Interviewer: What is the target, and where does the binder sit?

Designer: It is BamB from Chitinibacteraceae, an outer membrane protein assembly factor. A 71-residue minibinder lies along one of its strands and reaches into the surrounding loops. Every structure and binding outcome here comes from computation, not experiment.

Interviewer: The target sequence is: MRVLRNILLLAALGLTACSSISNIPDPSPLPALSKNSHAKVRWNSSIGNDTQYRFQPAFFGDDVAVVGGNSAVALLDRKTGKAKWQVKLPQPVAGGIGVGTNLVAVGSLKGDVIALDLATGKTLWTAQTSSEVIASPVIERGFVVVRSIDGKVSAYSADKGELKWVYQRPQPALQLRNYAPPVAADGIVYIGQAAGRLTALAVNDGRVLWEAPIALPRGASELERVTDIVSPPVVFADMVCAVAYQGRVACISTQNGSLVWTREVSSWAGLGIDESHVYVTDVKGHIYAFERSTGRSVWKQDKLAYRFVSAPAVLGNQVVVGDLEGYLHYLDPEDGSLVGQQATDGSRIYIAPQSVGSEALVQTRKGSLYLLGAQ

The starting binder is: MEASVDVEKKRLYIKDGDRKFIVKLNPEEPIELILKGEGIYDILVTPKFNSKGELEKYEVETKERRRRRRR

Co-folded model of the target and the binder:
């Protein structure tokens, strides 16, 4: 582990003054643990090569869909990690992966939307949208929904790739490049947008069900007005939560878009959620927990500052994050204490571990894949 | 479109016609922006470090997208 300069966190509370003056803070050193409680690696595998894209693997029943650098796409057996099929697409794949009944879907730098047969990996159809697709498509109720970087959201029929609807609103002149996929639940598609807007669309026709401001613009400069939502919203029960860069975390009723609560925090890495808490990784790599129903502050973990910490994921009775050096860190969900640490391949973990039940998938920048099992 | 960086303040300044923007930069992580002005520009700001591991500068790469003709 590289121990960088100890300017990290000597005045942890309120330290932004030191960081904002003249210099970039170094990453925190790897914390020492008295006990090490971490998930088991059920298997590991690999896909593609080193990549700059924010690929996320996805579970689907007894399968794992994955996409990697060099446009590699595979379906793996969830129990063994062995490929059922693997293909290399001729298109420059940059967004993935969506998985659903009978298909997987990926997006390309040329605006291609490509559906592959789930059983065989053969191309079912290809469609074209208006700009690069760098976010994973989402598949819901027979629709493939994609966001392109121009802010357009397009839905295609899953069976034939026919364009069914388009949603787009005016975008601000300056925005962050947005890798966040649409998130679907119960026939609703949630879109985190530029200028701190969270939009809920009916999946069947793209009708706006509601729209909620997550962030309120503040300050006198254009920097303070970049308040984009660049991480996926998270859904739990009748609540959807999102966080904005230079903005707030907010939780919203899925039924009508009414605000439930907000808290001041800036994040581009994003959120995790369980029945009790919303967990947020802020722009400095601090991790916060808020009570899910009220937003009351529960704990803060600041020992991972500037390690480029991923959004948190819930795995069994632990919260897990990845960092810039391929470490997984495990936290106690009740008090935020670091309880476990686990190395991978040494390369950055961009995307939160993808959790379903007691298992989670981790994909590293180099294309290593790990299936983790909760203890 | 014109872009410049103040390395000490970690700020990117963008001017596009009459519009001016100031963007707070991430210390050790590249920042990717899209500007929709008179054209559409992709902007990549990459921190660069000297042999001692100290931040030396930010490289700013700008690419204007080729517009398709309207149909």
């Amino acid at each position: 582990m590289r121990v960088l300069r100890n300017i990290l966190l000597l005045a942890a509370l309120g330290l932004t003054a030191c960081s904002s003056i003249s210099n970039i803070p170094d990453p925190s050193p790897l914390p020492a643990l008295s006990k090490n409680s971490h998930a088991k690696v059920r298997w590991n595998s690999s896909i593609g090569n080193d990549t700059q894209y924010r690929f996320q693997p996805a579970f689907f029943g007894d399968d794992v869909a994955v996409v990697g650098g060099n446009s590699a796409v595979a379906l793996l057996d969830r129990k063994t990690g062995k490929a059922k099929w693997q293909v290399k697409l001729p298109q420059p794949v940059a967004g993935g992966i969506g998985v659903g009944t009978n298909l997987v879907a990926v997006g390309s730098l040329k605006g291609d939307v490509i559906a592959l047969d789930l059983a065989t990996g053969k191309t079912l159809w290809t469609a074209q949208t208006s700009s690069e697709v760098i976010a994973s498509p989402v598949i819901e109720r027979g629709f493939v929904v994609v966001r392109s970087i121009d802010g357009k959201v397009s839905a295609y029929s899953a069976d034939k790739g026919e364009l069914k609807w388009v949603y787009q609103r005016p975008q601000p002149a300056l925005q962050l490049r947005n890798y966040a996929p649409p998130v679907a639940a119960d026939g609703i598609v949630y879109i985190g947008q530029a200028a701190g807007r969270l939009t809920a669309l009916a999946v069947n026709d793209g009708r706006v069900l509601w729209e909620a401001p997550i962030a309120l613009p503040r300050g006198a400069s254009e920097l303070e007005r970049v308040t984009d939502i660049v991480s996926p919203p998270v859904v739990f029960a009748d609540m959807v939560c999102a966080v904005a860069y230079q903005g707030r975390v907010a939780c919203i009723s899925t039924q009508n878009g009414s605000l439930v609560w907000t808290r001041e925090v800036s994040s581009w890495a994003g959120l995790g959620i369980d029945e009790s808490h919303v967990y947020v990784t802020d722009v400095k790599g601090h991790i916060y927990a808020f009570e899910r129903s009220t937003g009351r502050s529960v704990w803060k973990q600041d020992k991972l500052a500037y390690r480029f910490v991923s959004a948190p994921a819930v795995l069994g009775n632990q919260v897990v994050v990845g960092d810039l050096e391929g470490y997984l860190h495990y936290l106690d969900p009740e008090d935020g204490s670091l309880v476990g640490q686990q190395a991978t391949d040494g390369s950055r973990i961009y995307i939160a571990p993808q959790s379903v039940g007691s298992e989670a998938l981790v994909q590293t920048r180099k294309g290593s894949l790990y299936l983790l099992g909760a203890q | 479109m014109e872009a410049s960086v103040d390395v000490e303040k970690k700020r990117l300044y963008i001017k596009d016609g009459d519009r001016k923007f100031i963007v707070k930069l991430n210390p050790e992580e590249p920042i990717e922006l899209i500007l929709k002005g008179e054209g559409i520009y992709d902007i990549l700001v990459t921190p660069k470090f000297n042999s001692k591991g100290e931040l030396e500068k930010y490289e700013v790469e700008t690419k204007e997208r080729r517009r398709r003709r309207r149909r």

In the first round, would the binder substitutions p.Glu32Asn/p.Leu33His/p.Tyr58Leu be worth keeping?

Designer: No, predicted binding declines sharply. Binder Glu32 forms a salt bridge with target Arg177, Leu33 rests against target Leu174 and Leu176, and Tyr58 has no steady contact. The variant cannot be placed reliably. Losing the charge pair and putting a polar ring against leucines could both hurt, as could a disturbed fold. The starting design remains the current lead.

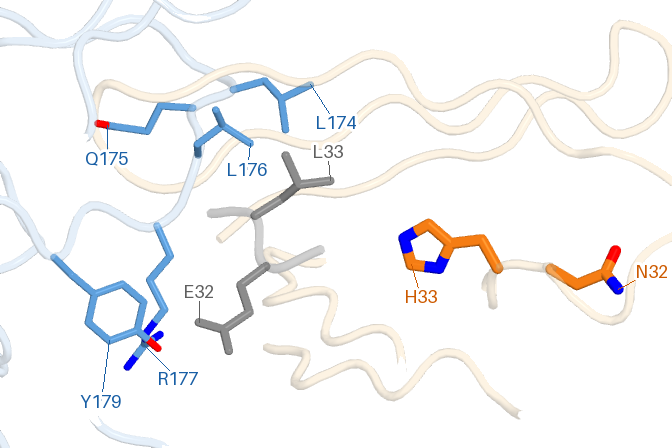
The p.Glu32Asn/p.Leu33His substitutions overlaid on the earlier pose, with old side chains gray, new ones orange and target residues, including Leu174, Leu176 and Arg177, blue. The close-ups each come from a single predicted structure, whose polar contacts are dashed; only those that persist from model to model count as bonds in the text.

Interviewer: Would p.Glu28Tyr/p.Lys36Leu bind less well than the current lead?

Designer: No, it is predicted to bind better, and both substitutions carry forward. Binder Glu28 touches target Phe308, whereas Tyr28, in a shifted pose, meets target Pro25, Lys284 and Tyr306, plausible partners for a broad ring. Binder Leu36 gives up lysine's hydrogen bond to target Asp150, but keeps the backbone bond to Ala173 and packs there too. Either change could be responsible.

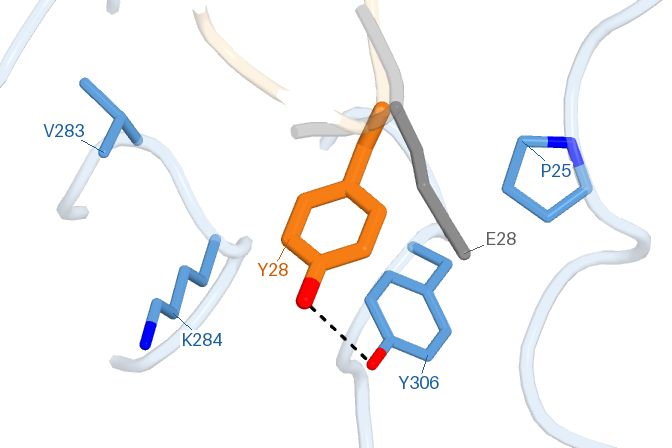
The p.Glu28Tyr substitution near target Pro25, Lys284 and Tyr306, with the old binder overlaid on the new pose.

Interviewer: Is binding lost with p.Tyr28Leu/p.Phe49Leu?

Designer: Yes, modelled binding declines. Of the tyrosine's partners, binder Leu28 keeps only target Tyr306. Binder Phe49 covers target Asn23, Ile24 and Pro25, while Leu49 just grazes Ile24. Both smaller side chains cover less surface, which may explain the decline.

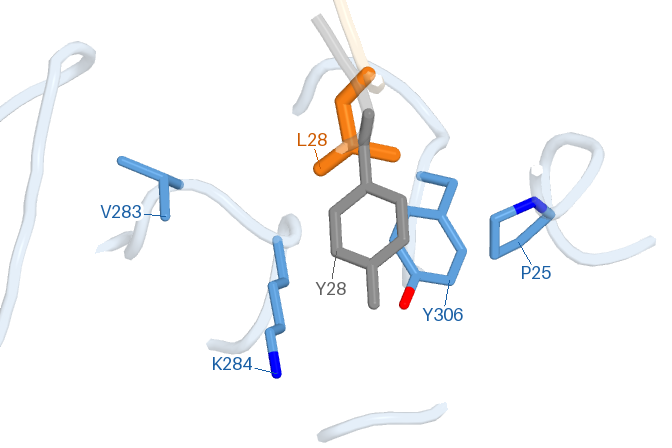
The p.Tyr28Leu substitution beside target Pro25, Lys284 and Tyr306.

Interviewer: Is p.Leu25Met/p.Lys48Asp expected to increase affinity?

Designer: No real change is expected, so the current lead stays. Binder residue 25 only skims the target either way, and residue 48 touches target Asn23 with either charge, suggesting that charge matters little there.

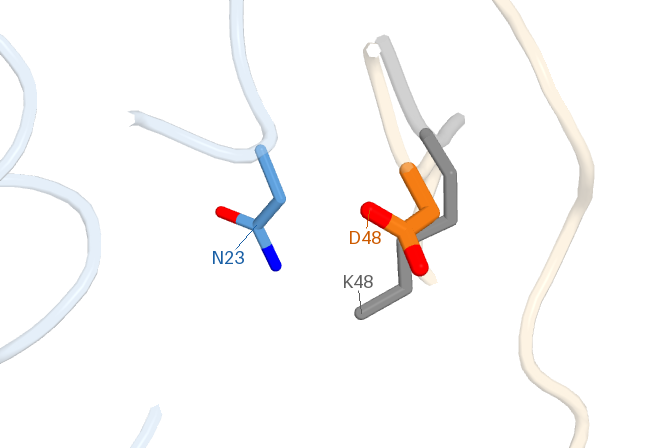
The p.Lys48Asp substitution beside target Asn23.

Interviewer: Would p.Phe21Thr/p.Ile22Leu be worth adopting?

Designer: Not especially; predicted binding barely changes, and neither is kept. Binder Thr21 loses the ring's contacts with target Ala173 and Glu224 but retains Leu174. Binder Leu22, like isoleucine, leans on target Leu223 and bonds to the Glu224 backbone.

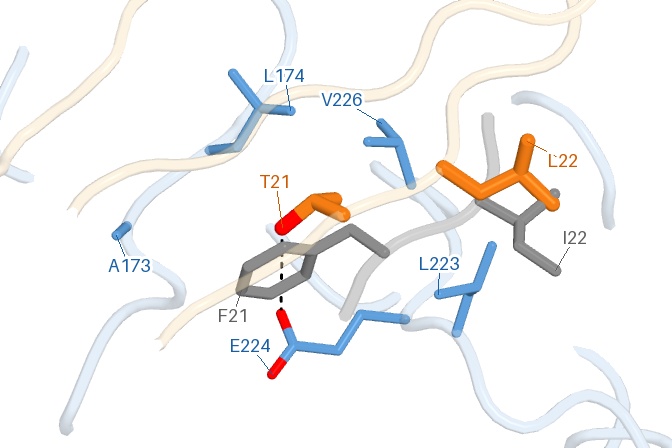
The p.Phe21Thr/p.Ile22Leu substitutions near target Leu174, Leu223 and Glu224.

Interviewer: Would p.Lys20Glu/p.Glu32Arg bind less well?

Designer: Yes, less well in the prediction. Binder Arg32 preserves the backbone bond to target Arg177, but brings positive charges together and loses the hydrogen bond to target Tyr179. Repulsion is a likely cause, although binder residue 20 also loses its faint contacts around target Leu223.

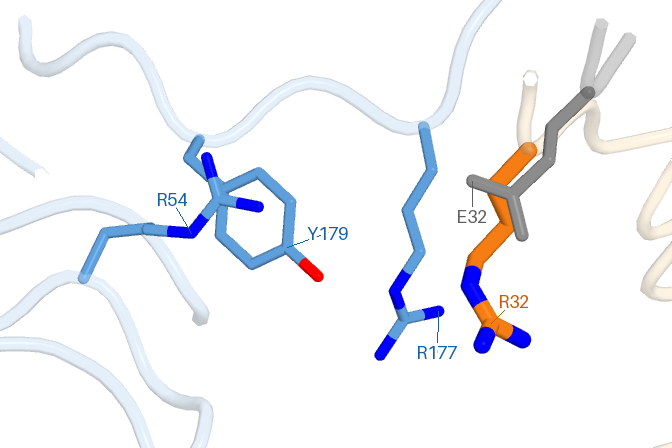
The p.Glu32Arg substitution among target Arg54, Arg177 and Tyr179.

Interviewer: Is binding lost with p.Phe49Ile/p.Arg66Phe?

Designer: No, a gain is predicted, and this becomes the current lead. Binder Arg66 has no steady partner, but Phe66 settles against target Lys110 and Ser131. Binder Ile49 surrenders most of the old ring's packing, merely brushing target Asn23. The new aromatic contact may outweigh that loss, though the pose also shifts.

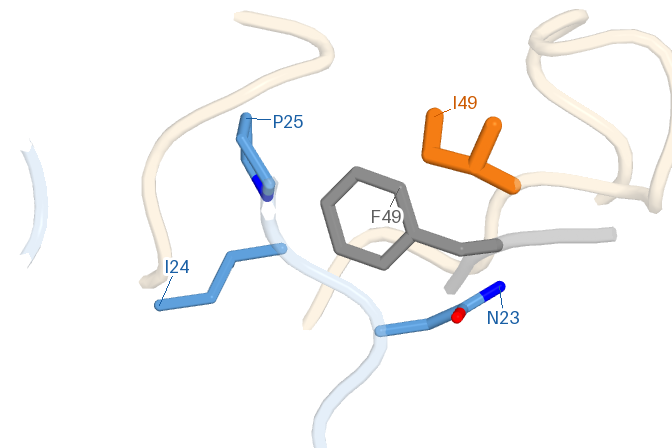
The p.Phe49Ile substitution beside target Asn23, Ile24 and Pro25.

Interviewer: Should p.Glu61Lys/p.Phe66Arg raise affinity?

Designer: No, a decrease is expected. Binder Arg66 still reaches target Lys110 and Ser131, and bonds to the Lys110 backbone, but binder Arg68 loses its own bond there. Binder residue 61 has no steady contact either way. The ring may suit this patch better, but the charge reversal at 61 could also contribute.

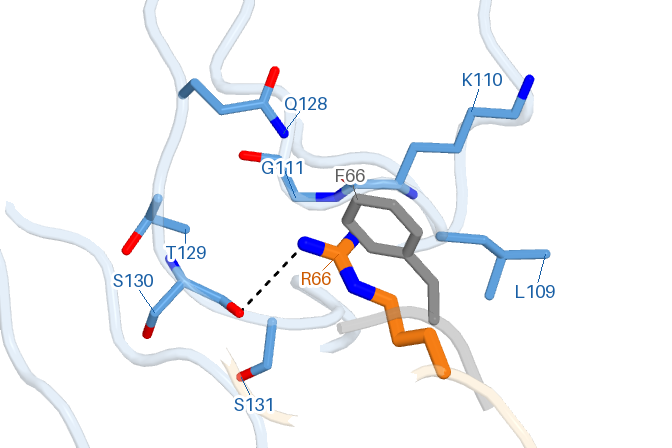
The p.Phe66Arg substitution near target Lys110 and Ser131.

Interviewer: Would p.Phe66Arg/p.Arg67Lys be worth keeping?

Designer: No, computed binding falls steeply. Binder Arg66 trades the ring's packing for a salt bridge with target Glu132, and Lys67 loses arginine's light touch on target Ser130, Ser131 and Asp150. This round again points to Phe66 as useful, without isolating it.

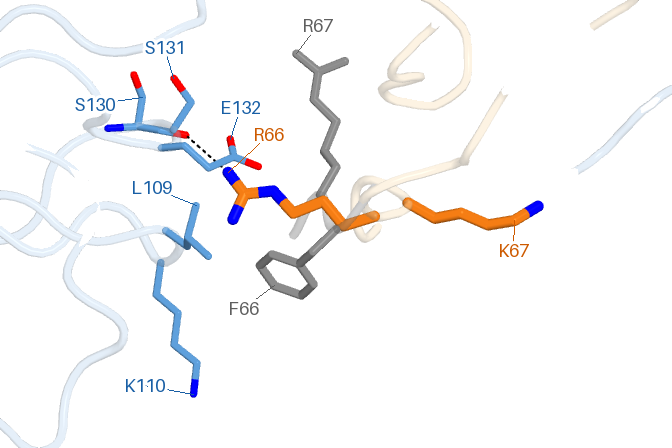
The p.Phe66Arg/p.Arg67Lys substitutions near target Lys110, Ser131 and Glu132, with the old binder overlaid on the new pose.

Interviewer: Would p.Asp6Tyr/p.Glu29Val/p.Pro47Ser bind less well than the current lead?

Designer: Yes, it is predicted to bind far less well. Binder Val29 still meets target Trp268 and Val283 but cannot make glutamate's hydrogen bond to target Tyr245. Binder Ser47 gains a backbone bond to target Asn23, and residue 6 stays off the interface. These contacts hardly explain so large a drop.

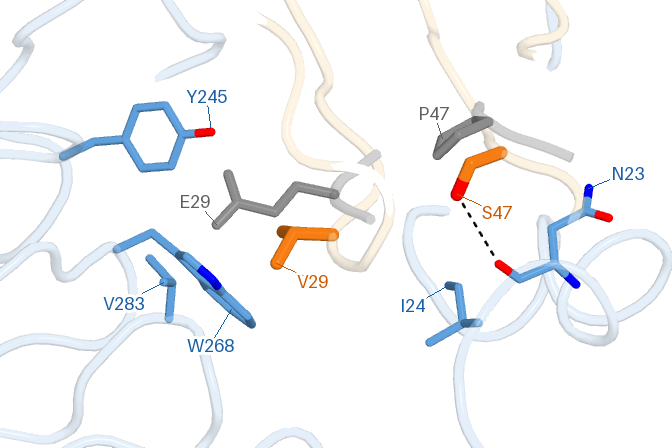
The p.Glu29Val/p.Pro47Ser substitutions with target Asn23, Tyr245, Trp268 and Val283.

Interviewer: Is p.Ile22Thr/p.Tyr41Pro/p.Arg65Leu expected to increase affinity?

Designer: Yes, an increase is expected, and all three join the current lead. Binder Arg65 forms a salt bridge with target Glu132 but sits near the positive target Arg177. Leu65 packs against both, plausibly relieving repulsion. Binder Thr22 loosens its contact with target Leu223, and residue 41 has no steady contact before or after. The credit cannot be separated.

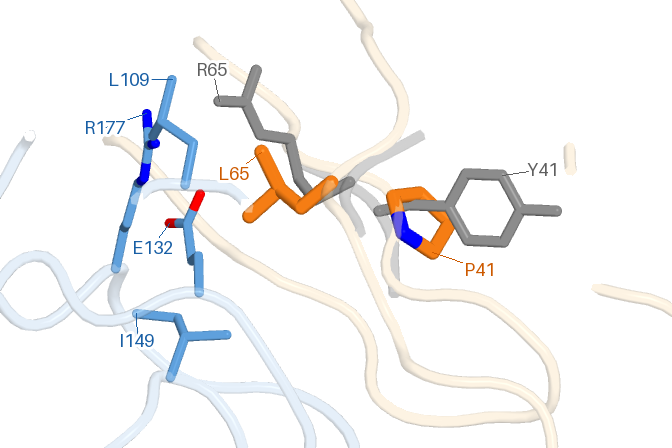
The p.Tyr41Pro/p.Arg65Leu substitutions with target Glu132, Ile149 and Arg177.

Interviewer: Would p.Glu32Asp/p.Arg68Leu be worth adopting?

Designer: No, predicted binding drops a long way. Binder Arg68 hydrogen-bonds to target Gln128 and the backbones of Lys110, Thr129 and Ser130. Leu68 keeps the packing but none of those bonds. The shorter binder Asp32 also loses the salt bridge to target Arg177 here, so both may contribute.

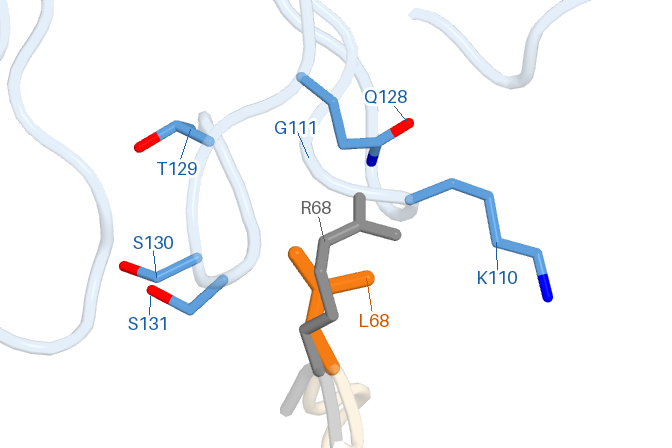
The p.Arg68Leu substitution beside target Lys110, Gln128, Thr129 and Ser130.

Interviewer: Would p.Glu29Gln/p.Ser51Glu bind less well?

Designer: Yes, modelled binding is weaker. Binder Gln29 still lies against target Trp268 but loses the hydrogen bond to it, and exchanges target Val283 for Phe308. Binder residue 51 has no steady partner either way. As with valine, losing glutamate's hydrogen bond may matter.

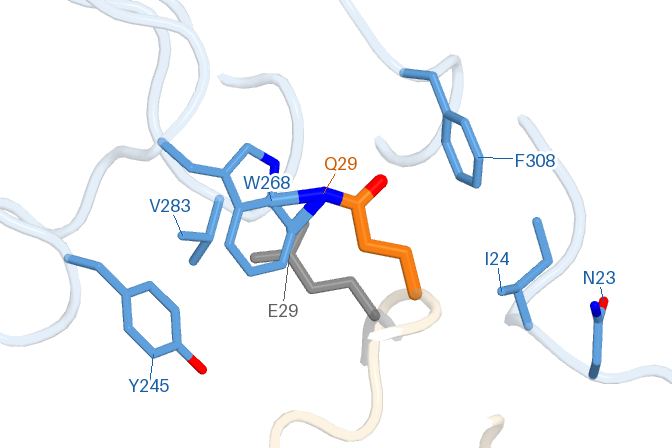
The p.Glu29Gln substitution near target Trp268, Val283 and Phe308.

Interviewer: Is binding lost with p.Glu32Asp/p.Leu33Phe?

Designer: No, it is predicted to be preserved, though the current lead stays. Binder Phe33 rests on target Leu174 and Leu176 as leucine does, and this time Asp32 holds the salt bridge to target Arg177. Aspartate can apparently serve, which casts more suspicion on losing binder Arg68 in the earlier round.

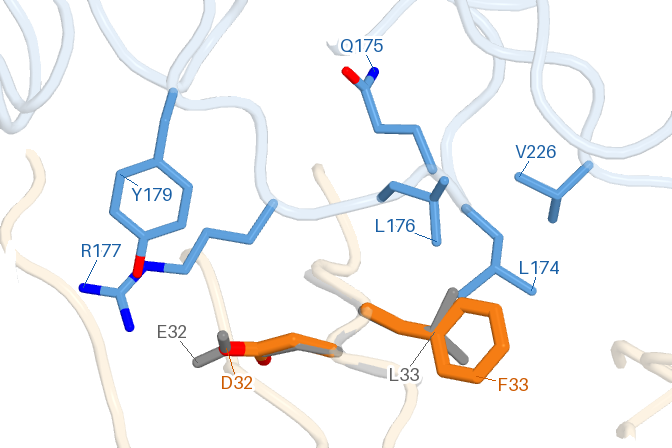
The p.Glu32Asp/p.Leu33Phe substitutions along target Leu174, Leu176 and Arg177.

Interviewer: Should p.Thr22Met/p.Lys63Gln raise affinity?

Designer: No, a large decrease is expected. Binder Met22 gains backbone bonds to target Glu224 and Val226, and Gln63 removes a positive charge near target Arg177, so the local contacts do not explain it. The cost may lie in the shifted pose, where binder Leu65 leaves target Glu132 and Arg177, and binder Phe66 leaves target Ser131.

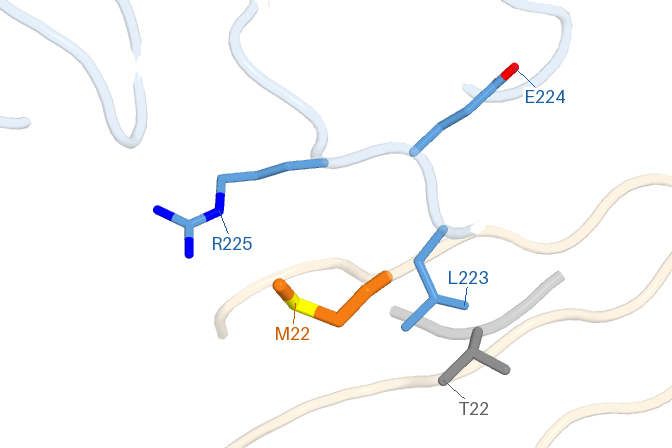
The p.Thr22Met substitution beside target Leu223, Glu224 and Arg225.

Interviewer: Which design comes out best overall?

Designer: The one carrying p.Ile22Thr/p.Glu28Tyr/p.Lys36Leu/p.Tyr41Pro/p.Phe49Ile/p.Arg65Leu/p.Arg66Phe. It is predicted to bind far better than the start, with a confidently modelled interface. Its sequence is: MEASVDVEKKRLYIKDGDRKFTVKLNPYEPIELILLGEGIPDILVTPKINSKGELEKYEVETKELFRRRRR

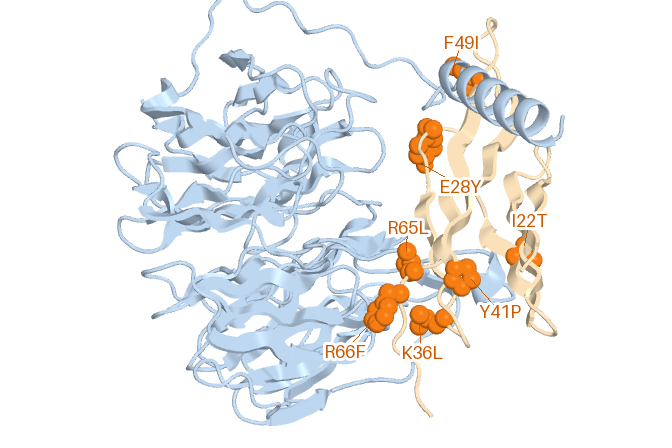
The final complex, with the target pale blue, the binder pale orange and side chains that differ from the start as orange spheres.

Interviewer: What does this target want from a binder?

Designer: The predictions favor binder residues 32 to 36 pairing, backbone to backbone, with target Ala173, Gln175 and Arg177. They favor an acid at binder position 32 for target Arg177, and leucine or phenylalanine at 33 for target Leu174 and Leu176, flanked by the binder's hydrophobic Ile31, Ile34 and Leu35.

In the binder's loops, they favor aromatic rings at 28 and 66, a hydrogen-bonding glutamate at 29, leucine at 65 and arginine at 68. They argue against a positive charge at 32, a polar residue at 33, and giving up the hydrogen bonds at 29 or 68. Because the substitutions come in groups, each preference remains an inference.